A minibinder for a bacterial thioesterase domain-containing protein

The target is a bacterial thioesterase domain-containing protein, possibly a single domain of it, with this sequence: MWETRIYYGDTDAGGVIYYANYLRYFEKSWFEYLAARGLSLVDWEKQGIYFIIKRVEVDYISPARYGEIIQVQTDVAQVTRASFTFHHRVILKDSGRLIAEGKNQMVCITVEGKLRRFPPEFLGRLQERGE

The starting binder has 64 residues: GIEIDEDNYYEDIVDEIKKIFKKEGFRGKDFPGKLELTSKKRIVIAEIKFKNKKLTIDLDFYRK

Folding the sequences together gives this model.
């Protein structure tokens, strides 16, 4: 979980977070999720193992405005040897109001671009409690 | 959401996808409903739908 205050530069002319910004928030969130579990995509790529986003879904539920603080909560779900999905929830810190929900479906490929199974060590760490 | 039409949201979303991929060495080219992202080694086709406050992006990866 991470949080940020919303500044004017994050918002459209009406002071509401650009919908596109949630993509960047989710990217940061899943990166931090992996980092908290000692997983470095760069290190795995050095071994010829590449992690690819196959699908993104976002539900935009209610607006968040400049000056407010949002929290991004990320968990993994639907974990198999072939894929897993990051689930994100964006909430207002002060009220707990749900702002948006996101999903990133992840797959693993070789340097040749062929789908492969995730390494068991990766999946094991992926499902650990982060600190 | 202040009342911005879906076309405005689409362009902003495409721009953000381009920025995310640019950090990974990709350059983007726009097509109707589709974004083609190209790096030294790979081509990614992003099919983008935005309707009723729901965004979906499907990504297909190809080796150059």
């Amino acid at each position: 979980m991470w949080e940020t205050r919303i500044y004017y530069g994050d918002t459209d002319a009406g002071g509401v977070i650009y919908y596109a910004n949630y993509l960047r928030y989710f990217e940061k969130s899943w990166f931090e999720y992996l980092a908290a579990r000692g997983l470095s995509l760069v290190d795995w790529e050095k071994q010829g193992i590449y992690f690819i986003i196959k699908r993104v879904e976002v539900d935009y539920i209610s607006p968040a405005r400049y000056g407010e603080i949002i929290q991004v909560q990320t968990d993994v779900a639907q974990v198999t040897r072939a894929s897993f999905t990051f689930h994100h929830r964006v909430i207002l810190k002060d009220s707990g109001r749900l702002i948006a929900e996101g999903k990133n479906q992840m797959v693993c490929i070789t340097v040749e671009g062929k789908l492969r199974r995730f390494p068991p060590e990766f999946l094991g760490r992926l499902q650990e409690r982060g600190e | 959401g202040i009342e911005i039409d879906e076309d405005n949201y689409y362009e902003d979303i495409v721009d953000e996808i381009k920025k995310i991929f640019k950090k990974e060495g990709f350059r983007g080219k726009d097509f109707p409903g589709k974004l083609e992202l190209t790096s030294k080694k790979r081509i990614v086709i992003a099919e983008i739908k935005f309707k009723n406050k729901k965004l979906t992006i499907d990504l297909d990866f190809y080796r150059k």

The site combines a target strand, I52 to Y60, with a neighboring helix bearing Y19, A20, L23 and R24. The binder's fourth strand pairs with the target strand through backbone hydrogen bonds, while its first helix rests against the target helix.

All structures and changes in binding are computed, not measured. Each mutant is made from, and compared with, the best binder so far, called the parent.

1. With I4L, L55I and R63K, predicted affinity decreases. Binder I55 keeps its backbone bond to target V58 but no longer packs against V58 or L23, and binder K63 only grazes target E112. These losses may outweigh the new contact between binder L4 and target Y19.

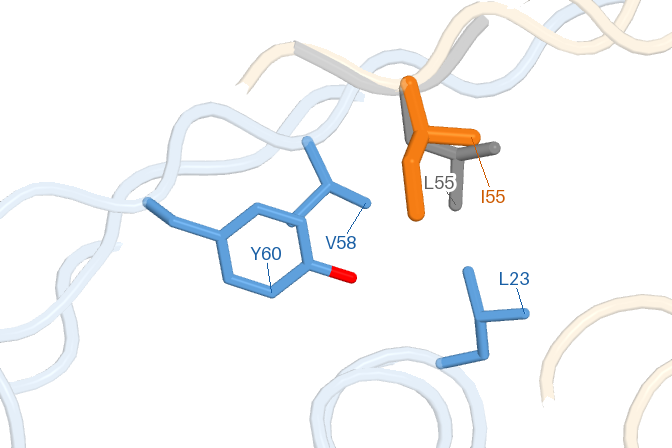
L55I is shown with the old side chain gray, the new one orange and target L23, V58 and Y60 blue. Only one of the repeated predictions is pictured each time, with dashes for its possible hydrogen bonds; the description keeps to bonds found in a majority of the models.

2. The G1D, I57T mutant is predicted to bind far worse. Threonine hydrogen-bonds to the backbone of target V56 but loses isoleucine's contact with target L23, and neighboring packing on target I53 and R55 disappears. Binder G1 was only marginally engaged, so a smaller, polar side chain at a hydrophobic spot is the likelier cause.

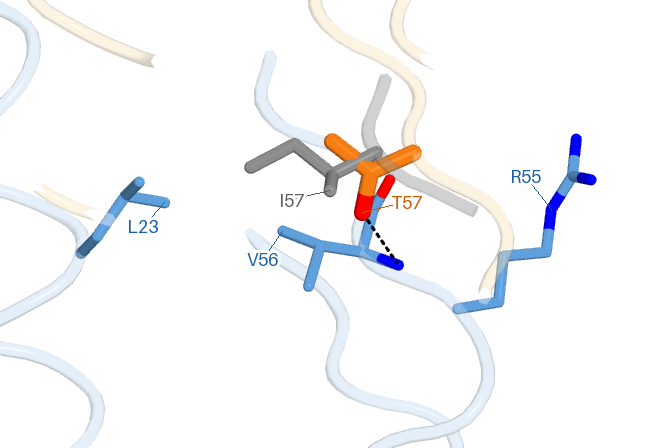
I57T is shown beside target L23, R55 and V56.

3. G1M, L59F and R63N leave predicted affinity about the same, and the parent stays. Phenylalanine preserves leucine's contacts with target I53 and K54, asparagine replaces packing on target E112 with a hydrogen bond to its backbone, and methionine finds no lasting partner. The binder shifts, exchanging helix contacts at target Y19 and A20 for others that may compensate.

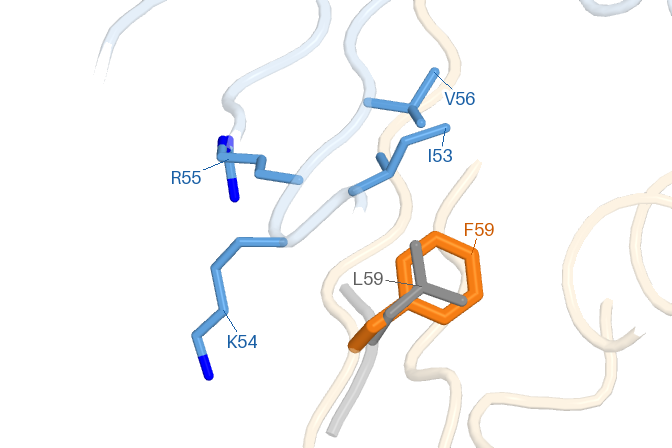
L59F is shown with target I53 through V56.

4. When D12I and F61V are combined, the modelled interface deteriorates. Valine still meets target I52, and binder position 12 stays peripheral, so the local contacts explain little. Elsewhere, the binder helix loses packing against target Y19 and L23, which may account for the decline.

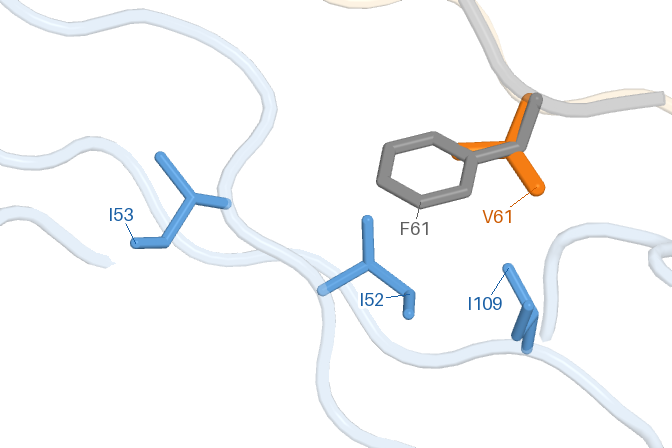
F61V is shown near target I52, I53 and I109.

5. The pair E16D and I17L is computed to be unfavorable. Binder E16 lies against target A20 and L23 and forms a salt bridge with R24, whereas the shorter aspartate only brushes A20 and R24. Binder positions 17 and 20 also lose contact with target L23. Conserving charge is apparently no substitute for reach.

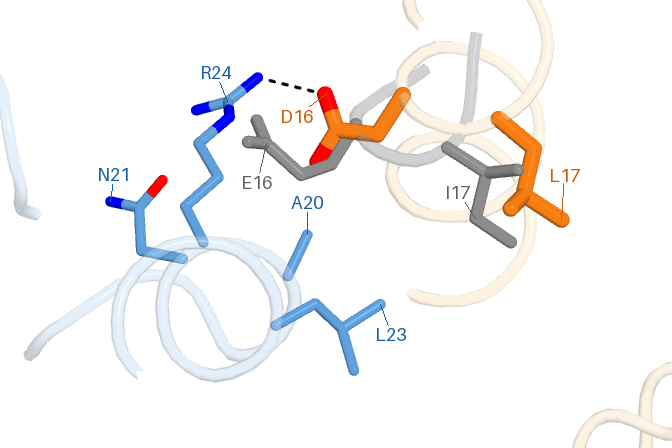
E16D and I17L are shown with target A20, N21, L23 and R24.

6. With I20S and L59Y, predicted affinity increases, and this mutant becomes the parent. Serine gives up isoleucine's packing on target L23 and only skims E27. Tyrosine retains the backbone bonds and packing with target K54, though not the packing with I53. No added contact explains the gain, and neither mutation can be credited alone.

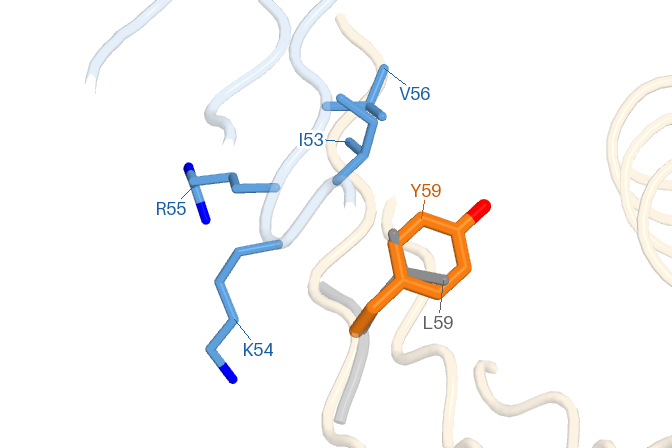
L59Y is shown alongside target I53 through V56.

7. R27K, K53H and K54R make little difference to predicted binding and are not retained. Histidine adds a hydrogen bond to target Y19, while binder position 27 stays outside the interface. Binder R54 forms salt bridges with target E57 and D59 but also approaches target R55, whose like charge may offset the attraction.

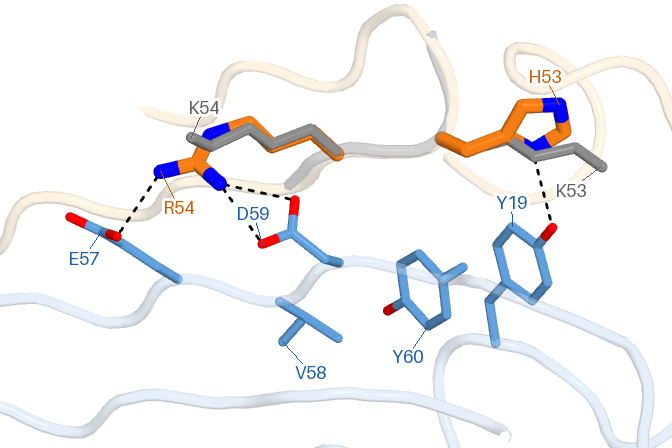
K53H and K54R are shown with target Y19 and E57 through Y60.

8. With R42H and L55Y, the modelled interface deteriorates sharply. In the parent, binder R42 hydrogen-bonds to the backbone of target V111, and binder L55 nestles against target L23 and V58. The mutant cannot be placed reliably on the target, so crowding by the bulky tyrosine is only a conjecture.

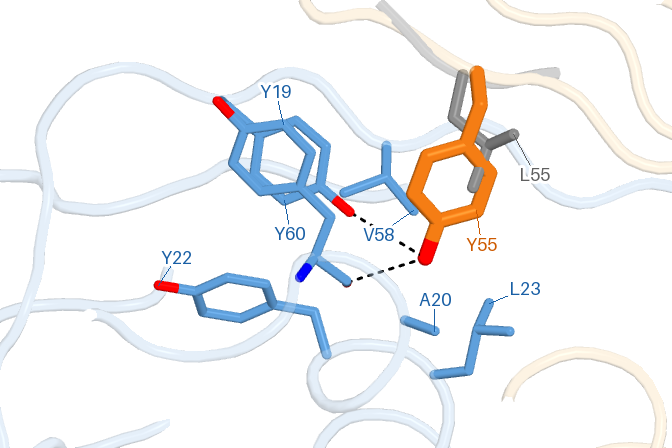
L55Y is shown among target Y19, L23, V58 and Y60.

9. The mutant carrying G1A, E16K and K53T is predicted to bind worse. Alanine makes no stable contact, and threonine maintains the backbone bond and packing with target Y60. Binder K16 keeps target A20 but loses L23 and R24, suggesting that a positive side chain is poorly suited beside that arginine.

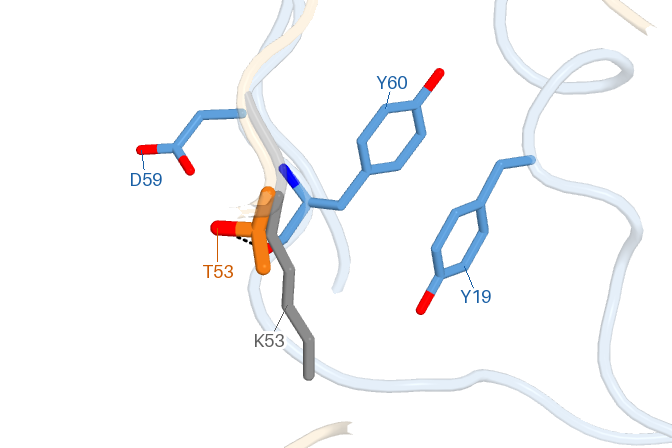
K53T is shown next to target Y19, D59 and Y60.

10. E16Q with T56I is computed to be roughly neutral, leaving the parent in place. Glutamine loses the salt bridge to target R24 but still covers A20 and L23, so reach may matter more here than negative charge. Isoleucine loosens the contact with target R55, while a new salt bridge from binder K54 to target D59 may offer some compensation.

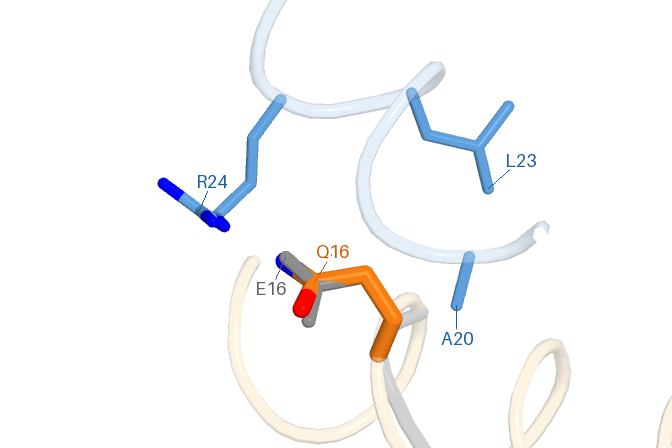
E16Q is shown with target A20, L23 and R24.

11. After K53G, L55I and F61Y, predicted affinity decreases. Glycine loses the backbone bond to target Y60, and isoleucine trades packing on target L23 and V58 for Y60. Binder F50 also disengages from target Y19 and Y60. Tyrosine's new hydrogen bond to the backbone of target I53 and added contacts near the binder's N-terminus seem insufficient to make up for this.

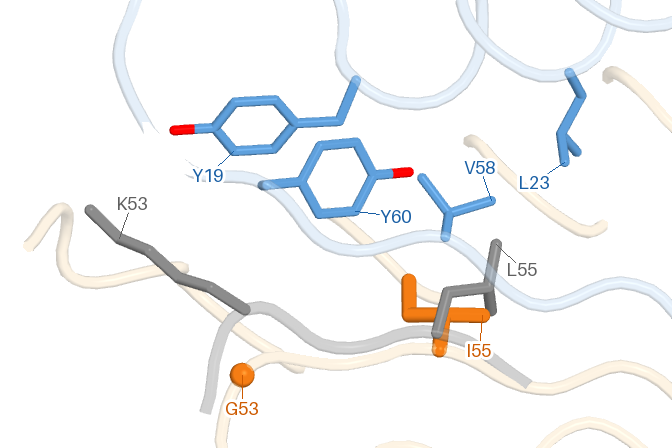
L55I and K53G are shown with target Y19, L23, V58 and Y60.

12. Together, K53R, L55F and D58E are computed to be strongly unfavorable. The backbone bonds at binder positions 53 and 55 survive, but arginine stops packing on target Y60, phenylalanine misses target L23, and binder F50 leaves target Y19. Although glutamate adds a salt bridge to target K54, the disturbed hydrophobic cluster probably dominates.

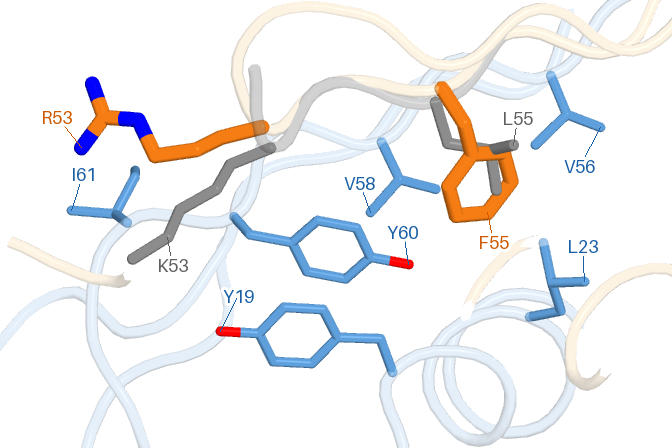
L55F and K53R are shown near target Y19, L23, V58 and Y60.

13. The T56I, R63Y mutant is predicted to bind about as well as the parent, which is kept. Tyrosine extends arginine's contact with target E112 to G113. Isoleucine again sits loosely by target R55, and binder K54 again pairs with target D59. Both mutated positions appear fairly tolerant.

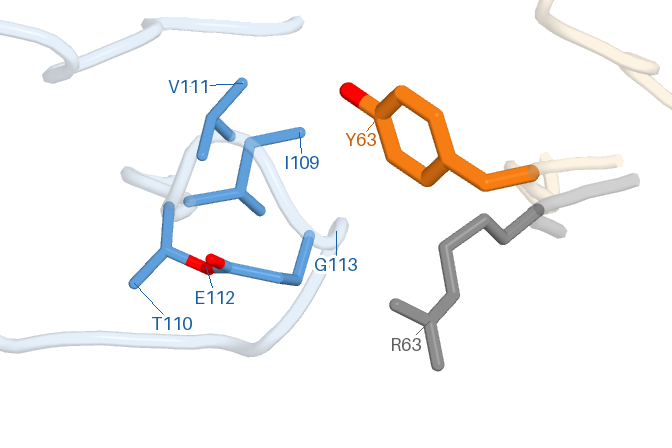
R63Y is shown with target I109 through G113.

14. With K53N and Y59A, predicted affinity decreases steeply. Asparagine preserves lysine's contacts with target Y60. Alanine keeps the backbone bonds to target K54 but no longer packs against it, and binder T56 and D58 lose their packing on target R55. Despite some new contacts elsewhere, this suggests that binder position 59 needs a substantial side chain.

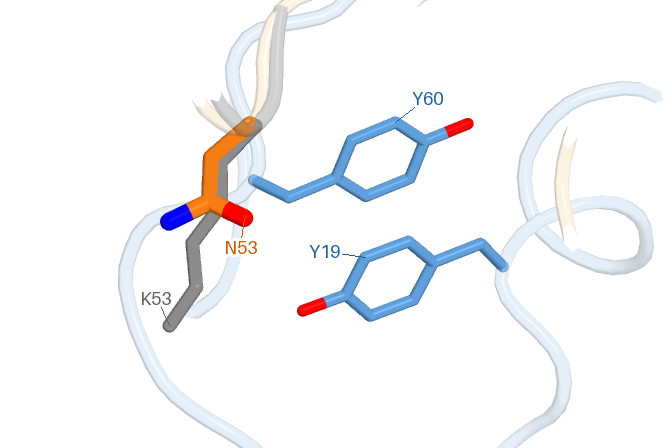
K53N is shown beside target Y19 and Y60.

15. R42K and I57R give a mutant predicted to bind far worse. Lysine loses the hydrogen bond to target V111, arginine loses both backbone pairing and packing with target V56, and the binder adopts a different pose. A long, charged side chain at a hydrophobic position in the paired strand is a plausible cause.

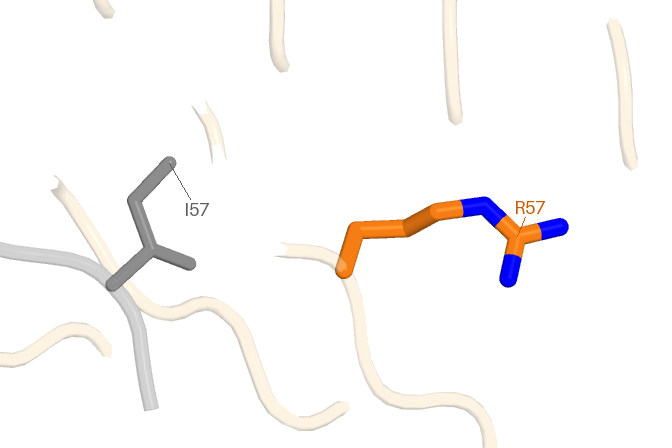
I57R is shown with the old binder laid onto the new pose, where no target residue is near enough to draw.

16. With Y9D, S20A and T56I, the modelled interface improves, and this mutant becomes the parent. Aspartate contacts target Y19 as tyrosine did, alanine drops a faint contact with target E27, and isoleucine only grazes target R55 through E57. These contacts do not account for the gain. T56I also occurs in two neutral mutants, so it seems unlikely to be solely responsible.

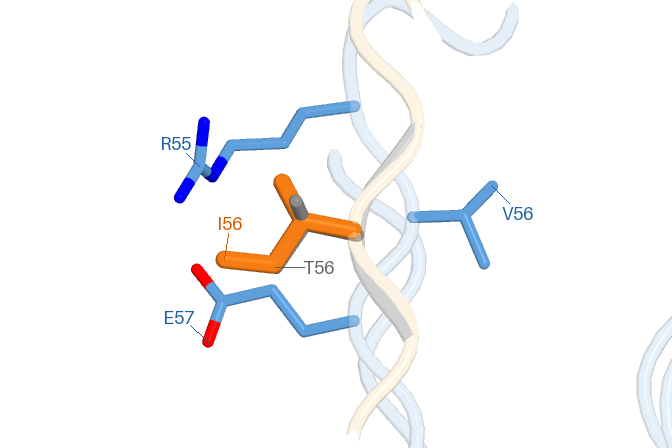
T56I is shown with target R55, V56 and E57.

17. A20S and K54R leave predicted affinity essentially unchanged and are not carried forward. Serine restores the light touch on target E27, and arginine replaces lysine's packing on target D59 with salt bridges to E57 and D59. As in mutant 7, the extra ion pairs bring no evident benefit, perhaps because water competes for these charges.

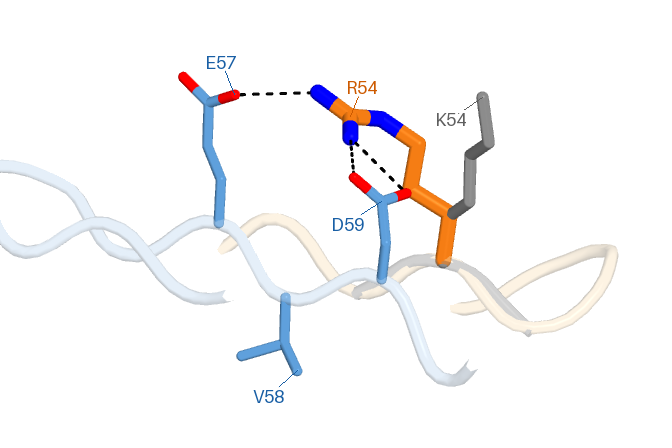
K54R is shown beside target E57, V58 and D59.

The best design overall is mutant 16, which differs from the start by Y9D, I20A, T56I and L59Y. Its sequence is: GIEIDEDNDYEDIVDEIKKAFKKEGFRGKDFPGKLELTSKKRIVIAEIKFKNKKLIIDYDFYRK

It is predicted to bind far better than the starting binder, and its interface is modelled with confidence.

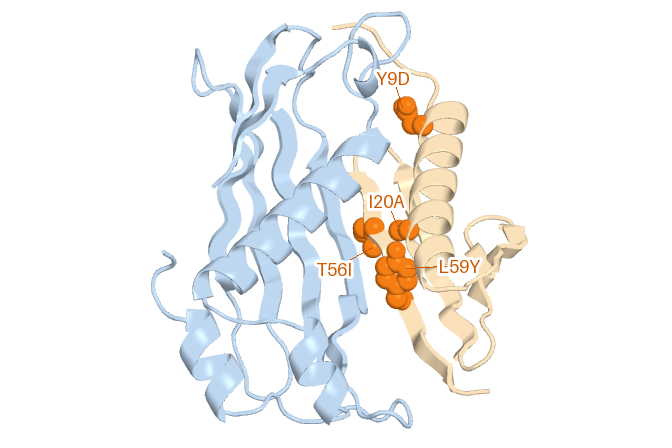
The final complex is shown with the target pale blue, the binder pale orange and the side chains that differ from the start as orange spheres.

Against this target, the predictions favor an intact strand pairing, with binder positions 53, 55, 57 and 59 bonded to the backbone of target Y60, V58, V56 and K54, respectively. Because every mutant combines mutations, the side-chain preferences are inferences. Leucine suits binder position 55, against target L23 and V58, and isoleucine suits position 57. Binder position 59 favors a large side chain, tyrosine in the best design. Binder F50 and F61 supply aromatic packing at the two ends, the former on target Y19 and Y60 and the latter on target I52.

On the binder helix, I13 covers target A20, and position 16 favors glutamate or glutamine, long enough to reach target L23 without repelling R24. The best design also keeps salt bridges from binder D58 and D60 to target R55 and K54, respectively, and the hydrogen bond from binder R42 to target V111. Binder positions 54, 56 and 63 appear more permissive.

The predictions disfavor binders with isoleucine or an aromatic residue at 55, a polar or charged residue at 57, alanine at 59, or aspartate or lysine at 16. Extra salt bridges are not expected to make up for lost hydrophobic packing.